The binder covers a helical surface of a TraR/DksA family transcriptional regulator from Nocardioides, where leucine, alanine and tyrosine side chains lie among polar and charged ones.

Target: MTLKPTGAQREYLDELRSELLRAAYQRTQQLTSLSPAGLDEDPVQAAHRASVRRILDQVHEALDRMDAGTYGECVACGRLLALLDLRRRPWVDCCDTCARSSV

Starting design, an 83-residue minibinder: SPEKLEEELAKIEEKVPEEAMRHFKFLRRLVMEMARKVGEKIAEEGIKIVAEEAKKGDLAEAIRKVGELLEKKLEEKKEEESN

Here is the predicted structure of the unmutated complex.
Amino acid sequence: MTLKPTGAQREYLDELRSELLRAAYQRTQQLTSLSPAGLDEDPVQAAHRASVRRILDQVHEALDRMDAGTYGECVACGRLLALLDLRRRPWVDCCDTCARSSV
Amino acid sequence: SPEKLEEELAKIEEKVPEEAMRHFKFLRRLVMEMARKVGEKIAEEGIKIVAEEAKKGDLAEAIRKVGELLEKKLEEKKEEESN
Repeated sequence: MTLKPTGAQREYLDELRSELLRAAYQRTQQLTSLSPAGLDEDPVQAAHRASVRRILDQVHEALDRMDAGTYGECVACGRLLALLDLRRRPWVDCCDTCARSSV
Repeated sequence: SPEKLEEELAKIEEKVPEEAMRHFKFLRRLVMEMARKVGEKIAEEGIKIVAEEAKKGDLAEAIRKVGELLEKKLEEKKEEESN
């Protein structure tokens, strides 16, 4: 239940939101500087563009979870993610256990 | 007011093509964050950027311009509050 975080938690979430917004903006610039897919496409360029797109998607999904009030919950098992983990990787959506078992 | 900003953004959204919708949704977040953290006057400048770049079909450029404006204004506000 994370509908109404406390004041200190709200400030911490605001910091994480700002970092996610910055990451999304930076990744968008990175995509803009890459060659369009239909111009001079080779597998290495395609893989790099896909990787940047995937990171950008993860950031947007994290922002979506903040809007929905579910940010900080593992999407696989529902447990709360450690605040230290979120501070280092604010886009993460799974705990280490679930991430290692997703095969 | 936040409602007025949302109404202006909704008008632009009606003209955004499907392939650019993700960029627009992110721009909405940037503009509302501007309003929340800096002020509605700056957020309206962001909306003008969004509208102008949407006409050109280049919302990635809008993200660059709005993102830079937000970062600049946040830095200015943080400096003022630290003293």

All structures and binding changes described here come from computation, with nothing measured at the bench. Each mutant is compared with the working design, the best binder up to that point.

## Arg22Lys and Arg29Gln

Binder Arg22 pairs with target Asp57 and touches His60, while binder Arg29 pairs with target Asp64 and Asp67 and touches Leu63. Could Arg22Lys with Arg29Gln weaken the interaction?

Yes, it is predicted to. No reliable pose emerges. Glutamine cannot form salt bridges, a plausible cause, though either mutation could be responsible.

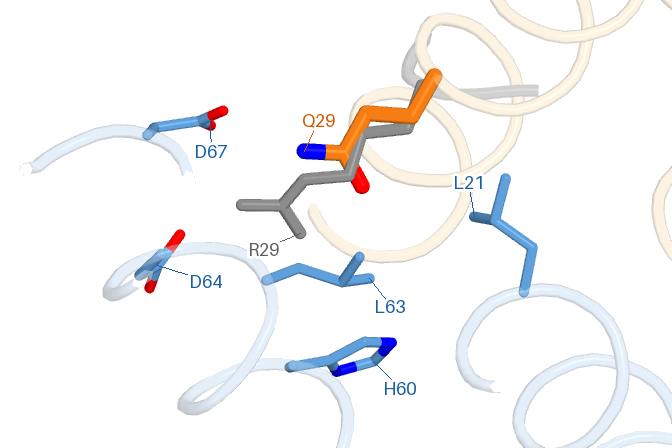
Arg29Gln, with the old side chain gray, the new one orange, and target residues including Asp64 and Asp67 blue. These views use one predicted model apiece and draw its polar contacts as dashes; the description keeps to bonds found in a majority of the models.

## Arg29Phe

Should Arg29Phe, replacing only the partner of target Asp64 and Asp67, go into affinity maturation?

No; it seems to undermine predicted binding. The binder's placement becomes uncertain. A phenyl ring offers the aspartates no complementary charge, which probably explains the loss.

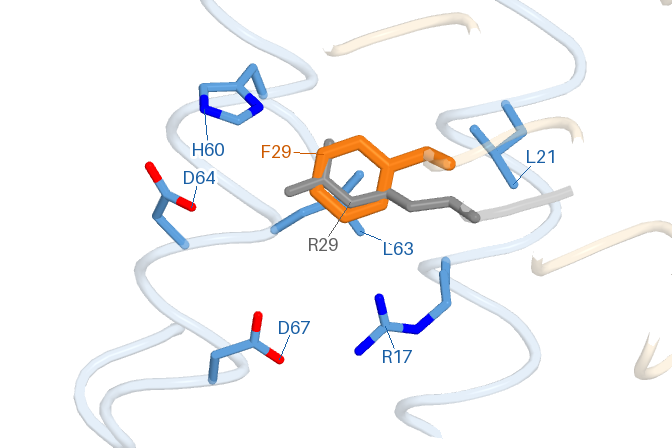
Arg29Phe beside target Leu63, Asp64 and Asp67.

## Ile63Val

Ile63, on the binder's fourth helix, rests against target Tyr25 and Thr28. Would Ile63Val be worth keeping?

Yes, predicted binding improves, and it joins the working design. Valine, one carbon smaller, retains only target Thr28. Binder Glu33 gains a hydrogen bond to target Ser18, and binder Phe26 leaves target Leu63, suggesting that the helices settle differently.

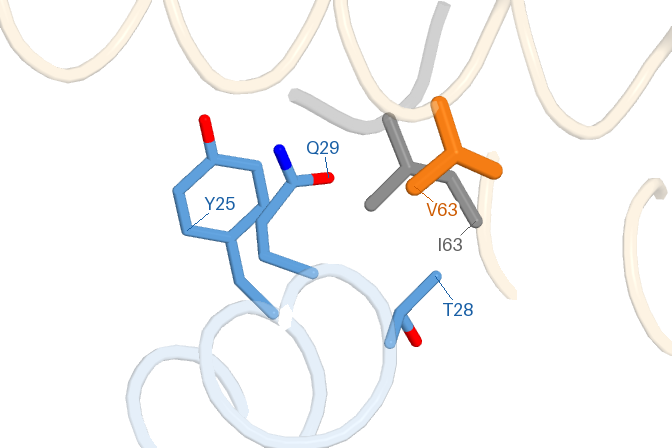
Ile63Val with target Tyr25, Thr28 and Gln29.

## Leu30Met

Leu30, on the binder's second helix, now has no consistent target partner. Would Leu30Met compromise the binder's hold?

Yes, the modelled hold loosens. No dependable pose results, so contacts cannot explain why.

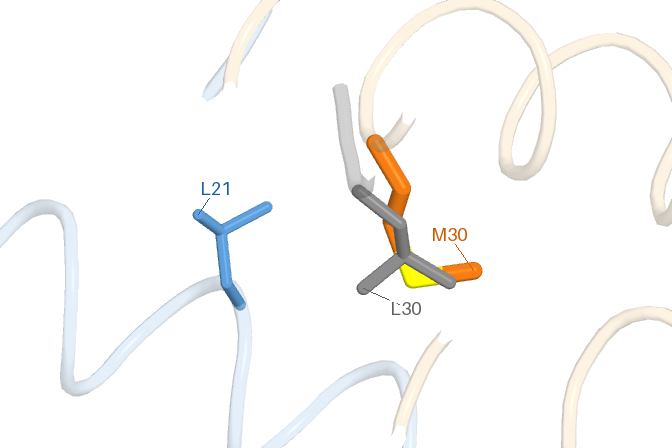
Leu30Met near target Leu21.

## Arg29Phe alongside Val63

Binder Arg29 still bridges target Asp64 and Asp67, and lies against Leu21 and Leu63, near the like-charged Arg17. If we introduce Arg29Phe here, does binding go down?

Yes, predicted binding drops sharply, leaving no clear pose. The salt bridges apparently outweigh any repulsion from target Arg17.

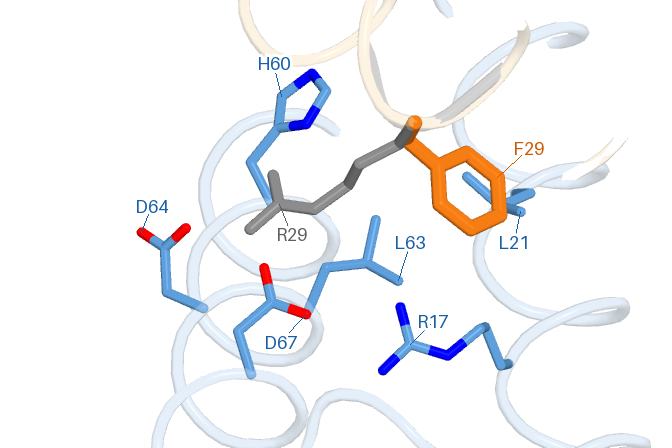
Arg29Phe laid onto the earlier design's pose, near target Arg17, Asp64 and Asp67.

## Phe26Ala

Binder Phe26 sits among target Leu21, Ala24, Tyr25 and His60. Could Phe26Ala weaken the interaction?

Yes, weaker binding is expected. The mutant cannot be placed with confidence. Alanine's methyl group is probably too small to cover this largely nonpolar patch.

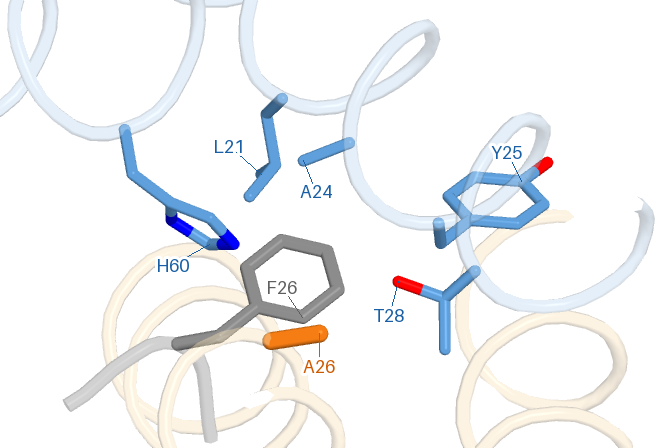
Phe26Ala among target Leu21, Ala24, Tyr25 and His60.

## Arg29Ala, Glu33Arg, Arg36Val and Arg64Pro

Binder Arg29 holds the target's aspartates, and binder Glu33 meets target Ser18 and Leu21. Binder Arg36 lies near target Arg17, and binder Arg64 grazes target Tyr25 and Gln29. Should Arg29Ala, Glu33Arg, Arg36Val and Arg64Pro go forward together?

No; they seem to undermine predicted binding severely, and no trustworthy pose remains. Alanine forfeits the salt bridges and proline can disrupt a helix, but neither effect is isolated here.

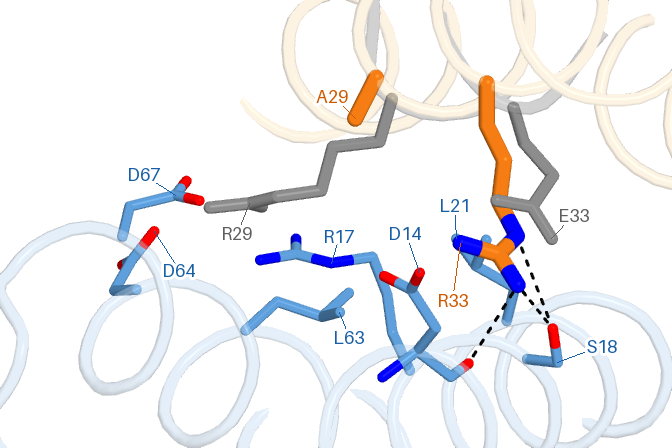
Glu33Arg and Arg29Ala with target Ser18, Leu21, Asp64 and Asp67.

## Glu18Lys

Glu18, on the binder's second helix, makes no lasting contact with the target. Would Glu18Lys be worth adopting?

Yes, computed binding improves, so it is kept. Lysine also lacks a regular partner, but binder Arg22 regains its salt bridge to target Asp57. Added positive charge may suit the target's acidic patch from a distance.

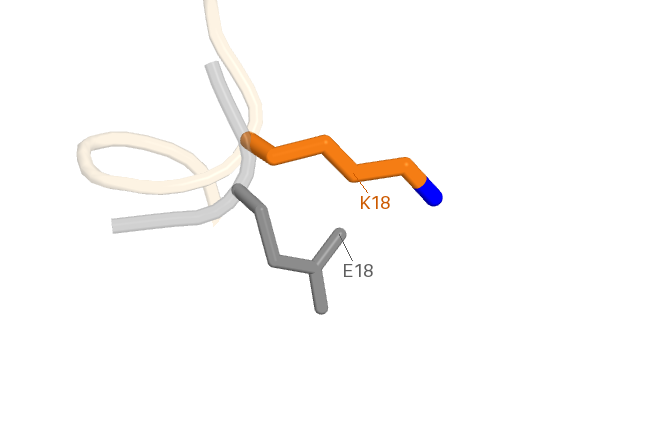
Glu18Lys, with no target residue close enough to draw.

## Phe26Leu, Leu30Met, Lys41Glu and Arg64Leu

Binder Phe26 covers target Leu21, Ala24, Tyr25 and His60. Binder Arg64 touches target Gln29 and makes a backbone hydrogen bond with Tyr25, while binder Leu30 and Lys41 lack stable target contacts. Would Phe26Leu, Leu30Met, Lys41Glu and Arg64Leu compromise the hold?

Unlikely; the predicted hold tightens greatly, and all four are kept. Binder Leu26 retains target Ala24 and His60, and binder Leu64 lies along target Thr28, Gln29 and Thr32. Binder Met30 brushes target Leu21 and Tyr25, while binder Glu41 stays clear. Binder Lys37 also pairs with target Asp14.

Better nonpolar packing is plausible, though no single mutation can take credit. Leu30Met fares worse alone, so its effect either depends on its neighbours or is outweighed.

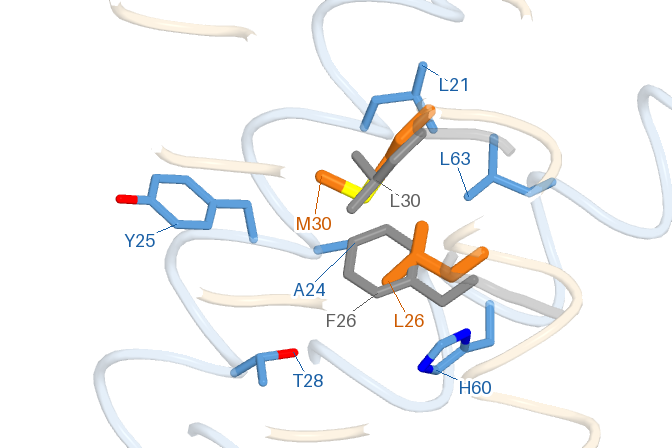
Phe26Leu and Leu30Met with target Leu21, Ala24, Tyr25 and His60.

## Arg29Lys and Glu33Arg

Binder Arg29 contacts target Leu21, Leu63, Asp64 and Asp67. Binder Glu33 meets target Ser18 and Leu21, near Asp14. If we introduce Arg29Lys and Glu33Arg, does binding go down?

Yes, the prediction is a steep drop. Lysine keeps the salt bridges but loses target Leu21. The new arginine pairs with target Asp14 yet presses against the positive Arg17. Binder Lys25 and Lys37 lose their links to target Asp64 and Ser18, respectively. Repulsion and these losses may outweigh the new pairing.

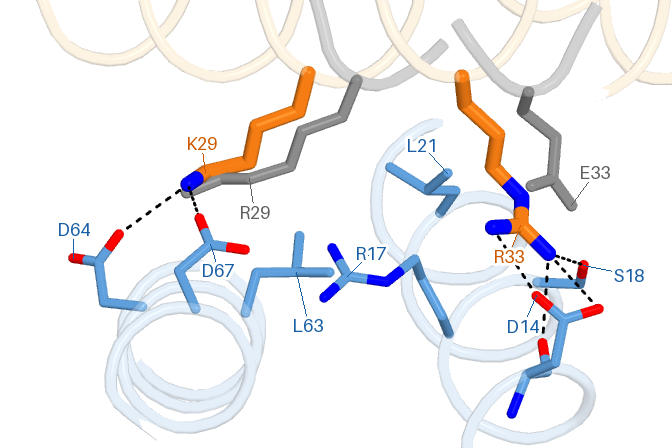
Glu33Arg and Arg29Lys with target Asp14, Arg17, Asp64 and Asp67.

## Arg22Met, Glu33Tyr, Leu64Ser and Glu71Arg

Binder Arg22 pairs with target Asp57, and binder Glu71 with the target's own Arg22. Binder Glu33 bonds to target Ser18, and binder Leu64 covers target Thr28, Gln29 and Thr32. Could Arg22Met, Glu33Tyr, Leu64Ser and Glu71Arg weaken the interaction?

Unlikely; predicted binding stays similar, and the working design stands. The pose shifts: methionine reaches target Thr28, Leu31 and Leu56, and tyrosine covers target Arg17, Ser18 and Leu21. Serine only skims the surface, and the new arginine finds no steady partner. Fresh packing may offset the lost contacts.

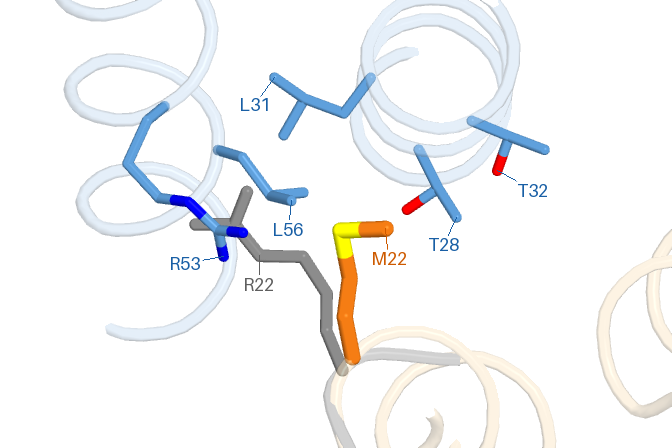
Arg22Met, with the old binder laid onto the new pose, near target Thr28, Leu31 and Leu56.

## Leu64Lys

Binder Leu64 lies along target Thr28, Gln29 and Thr32. Should Leu64Lys go into affinity maturation?

No; it appears to weaken modelled binding. Lysine keeps only target Gln29, although other binder residues gain contacts with target Tyr25. In this pose, leucine probably suits the threonines' methyl groups better than a flexible, charged chain does.

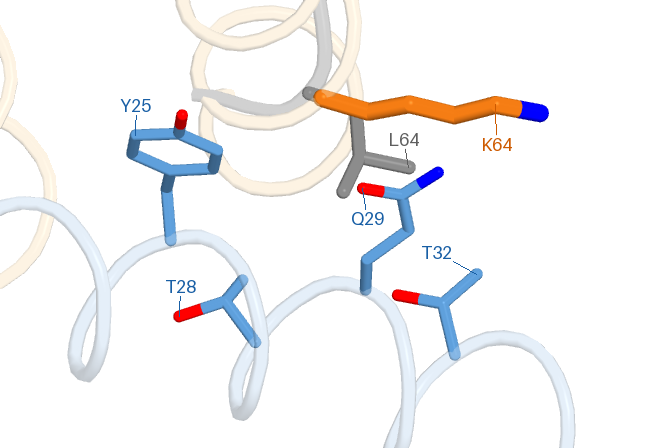
Leu64Lys with target Tyr25, Thr28, Gln29 and Thr32.

## Arg22Glu, Lys25Arg, Arg29Leu and Glu68Gln

Binder Arg22, Lys25 and Arg29 together engage target Asp57, Asp64 and Asp67, while binder Glu68 grazes target Tyr25. Would Arg22Glu, Lys25Arg, Arg29Leu and Glu68Gln be worth keeping?

No, predicted binding declines greatly. Binder Arg25 and Gln68 preserve their predecessors' contacts. The glutamate pairs with target Arg53 but faces the like-charged Asp57, and the leucine touches only target Leu21. Poorer charge matching with the aspartates is the likely cost.

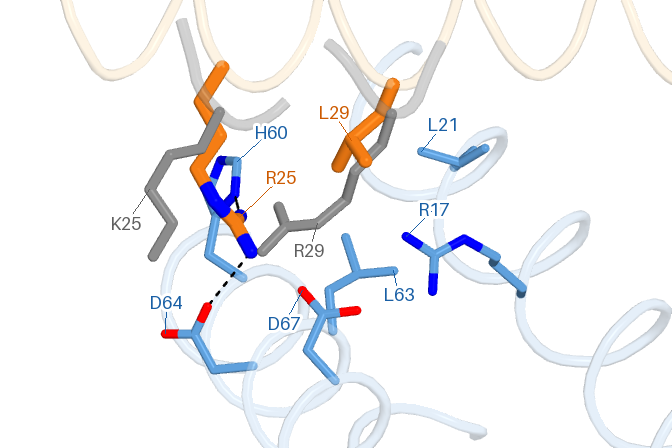
Arg29Leu and Lys25Arg with target Leu21, Asp64 and Asp67.

## Ala60Glu and Glu71Met

Binder Ala60 just reaches target Thr28, and binder Glu71 pairs with target Arg22 and touches Tyr25. Would Ala60Glu with Glu71Met compromise the hold?

Unlikely; it is predicted to tighten, and both are kept. The glutamate skims target Thr28 and Thr32. The methionine gives up the salt bridge and lies against target Arg22 and Tyr25, and binder Met30 and Glu68 also close onto that tyrosine. Covering the ring may explain the gain, though neither mutation is tested alone.

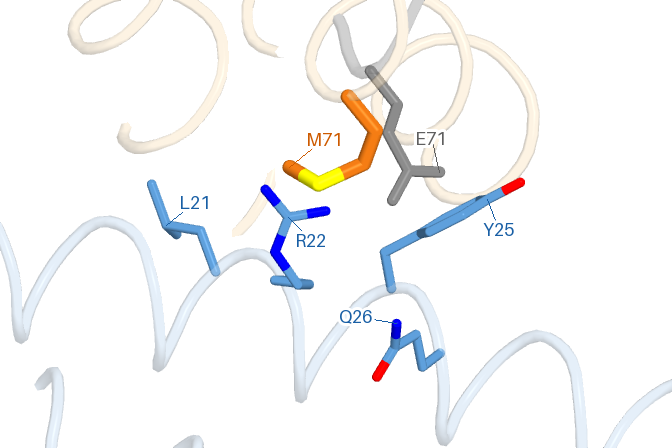
Glu71Met with target Leu21, Arg22, Tyr25 and Gln26.

## Gly67Val

Gly67, on the binder's fourth helix, lightly touches target Tyr25. If we introduce Gly67Val, does binding go down?

Yes, computed binding falls steeply, with no convincing pose. Glycine probably leaves room for the tyrosine ring that a branched side chain would crowd.

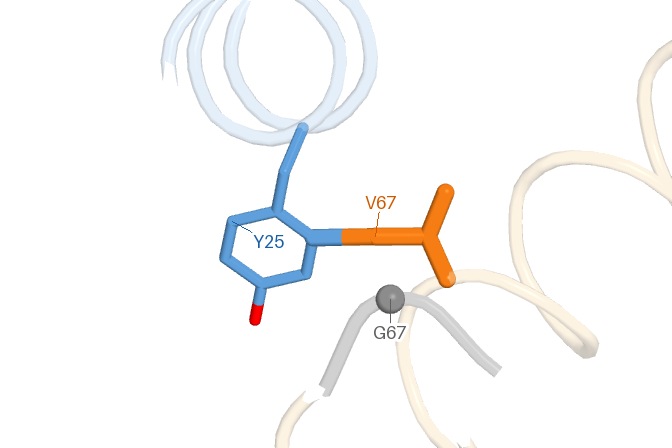
Gly67Val beside target Tyr25.

## Glu33Phe

Binder Glu33 hydrogen-bonds to target Ser18 and rests on Leu21. Could Glu33Phe weaken the interaction?

Unlikely; binding is expected to stay similar, and the mutation is not adopted. The ring spreads over target Asp14, Arg17, Ser18 and Leu21, and binder Lys37 switches from target Ser18 to Asp14. These gains may balance the lost hydrogen bonds.

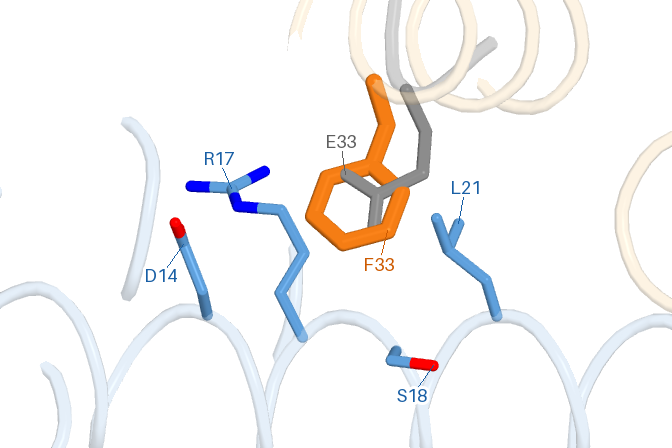
Glu33Phe with target Asp14, Arg17, Ser18 and Leu21.

## What this target wants

The best design carries Glu18Lys, Phe26Leu, Leu30Met, Lys41Glu, Ala60Glu, Ile63Val, Arg64Leu and Glu71Met. Its interface is confidently modelled, and it is predicted to bind far better than the start.

Final design: SPEKLEEELAKIEEKVPKEAMRHFKLLRRMVMEMARKVGEEIAEEGIKIVAEEAKKGDLEEAVLKVGELLMKKLEEKKEEESN

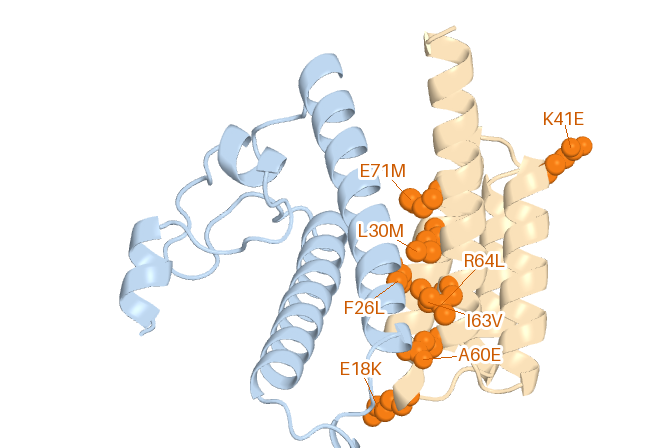
The whole final complex, target pale blue and binder pale orange, with side chains that differ from the start as orange spheres.

On the binder's second helix, the predictions favor positive side chains at 22, 25 and especially 29, facing target Asp57, Asp64 and Asp67. Binder position 26 suits a substantial nonpolar residue against target Ala24 and His60. Binder position 33 accepts glutamate or an aromatic ring, and lysine is preferred to glutamate at 18.

On the fourth helix, they favor nonpolar packing: valine at 63 against target Thr28, leucine at 64 along target Thr28, Gln29 and Thr32, and methionine at 71 (tested only with Ala60Glu) against target Arg22 and Tyr25. Glycine appears to be needed at 67.

The predictions argue against replacing binder Arg29, shrinking position 26 to alanine, or putting lysine at 64 or valine at 67. Arginine at 33 and proline at 64 are also suspect, though both appear only alongside other mutations.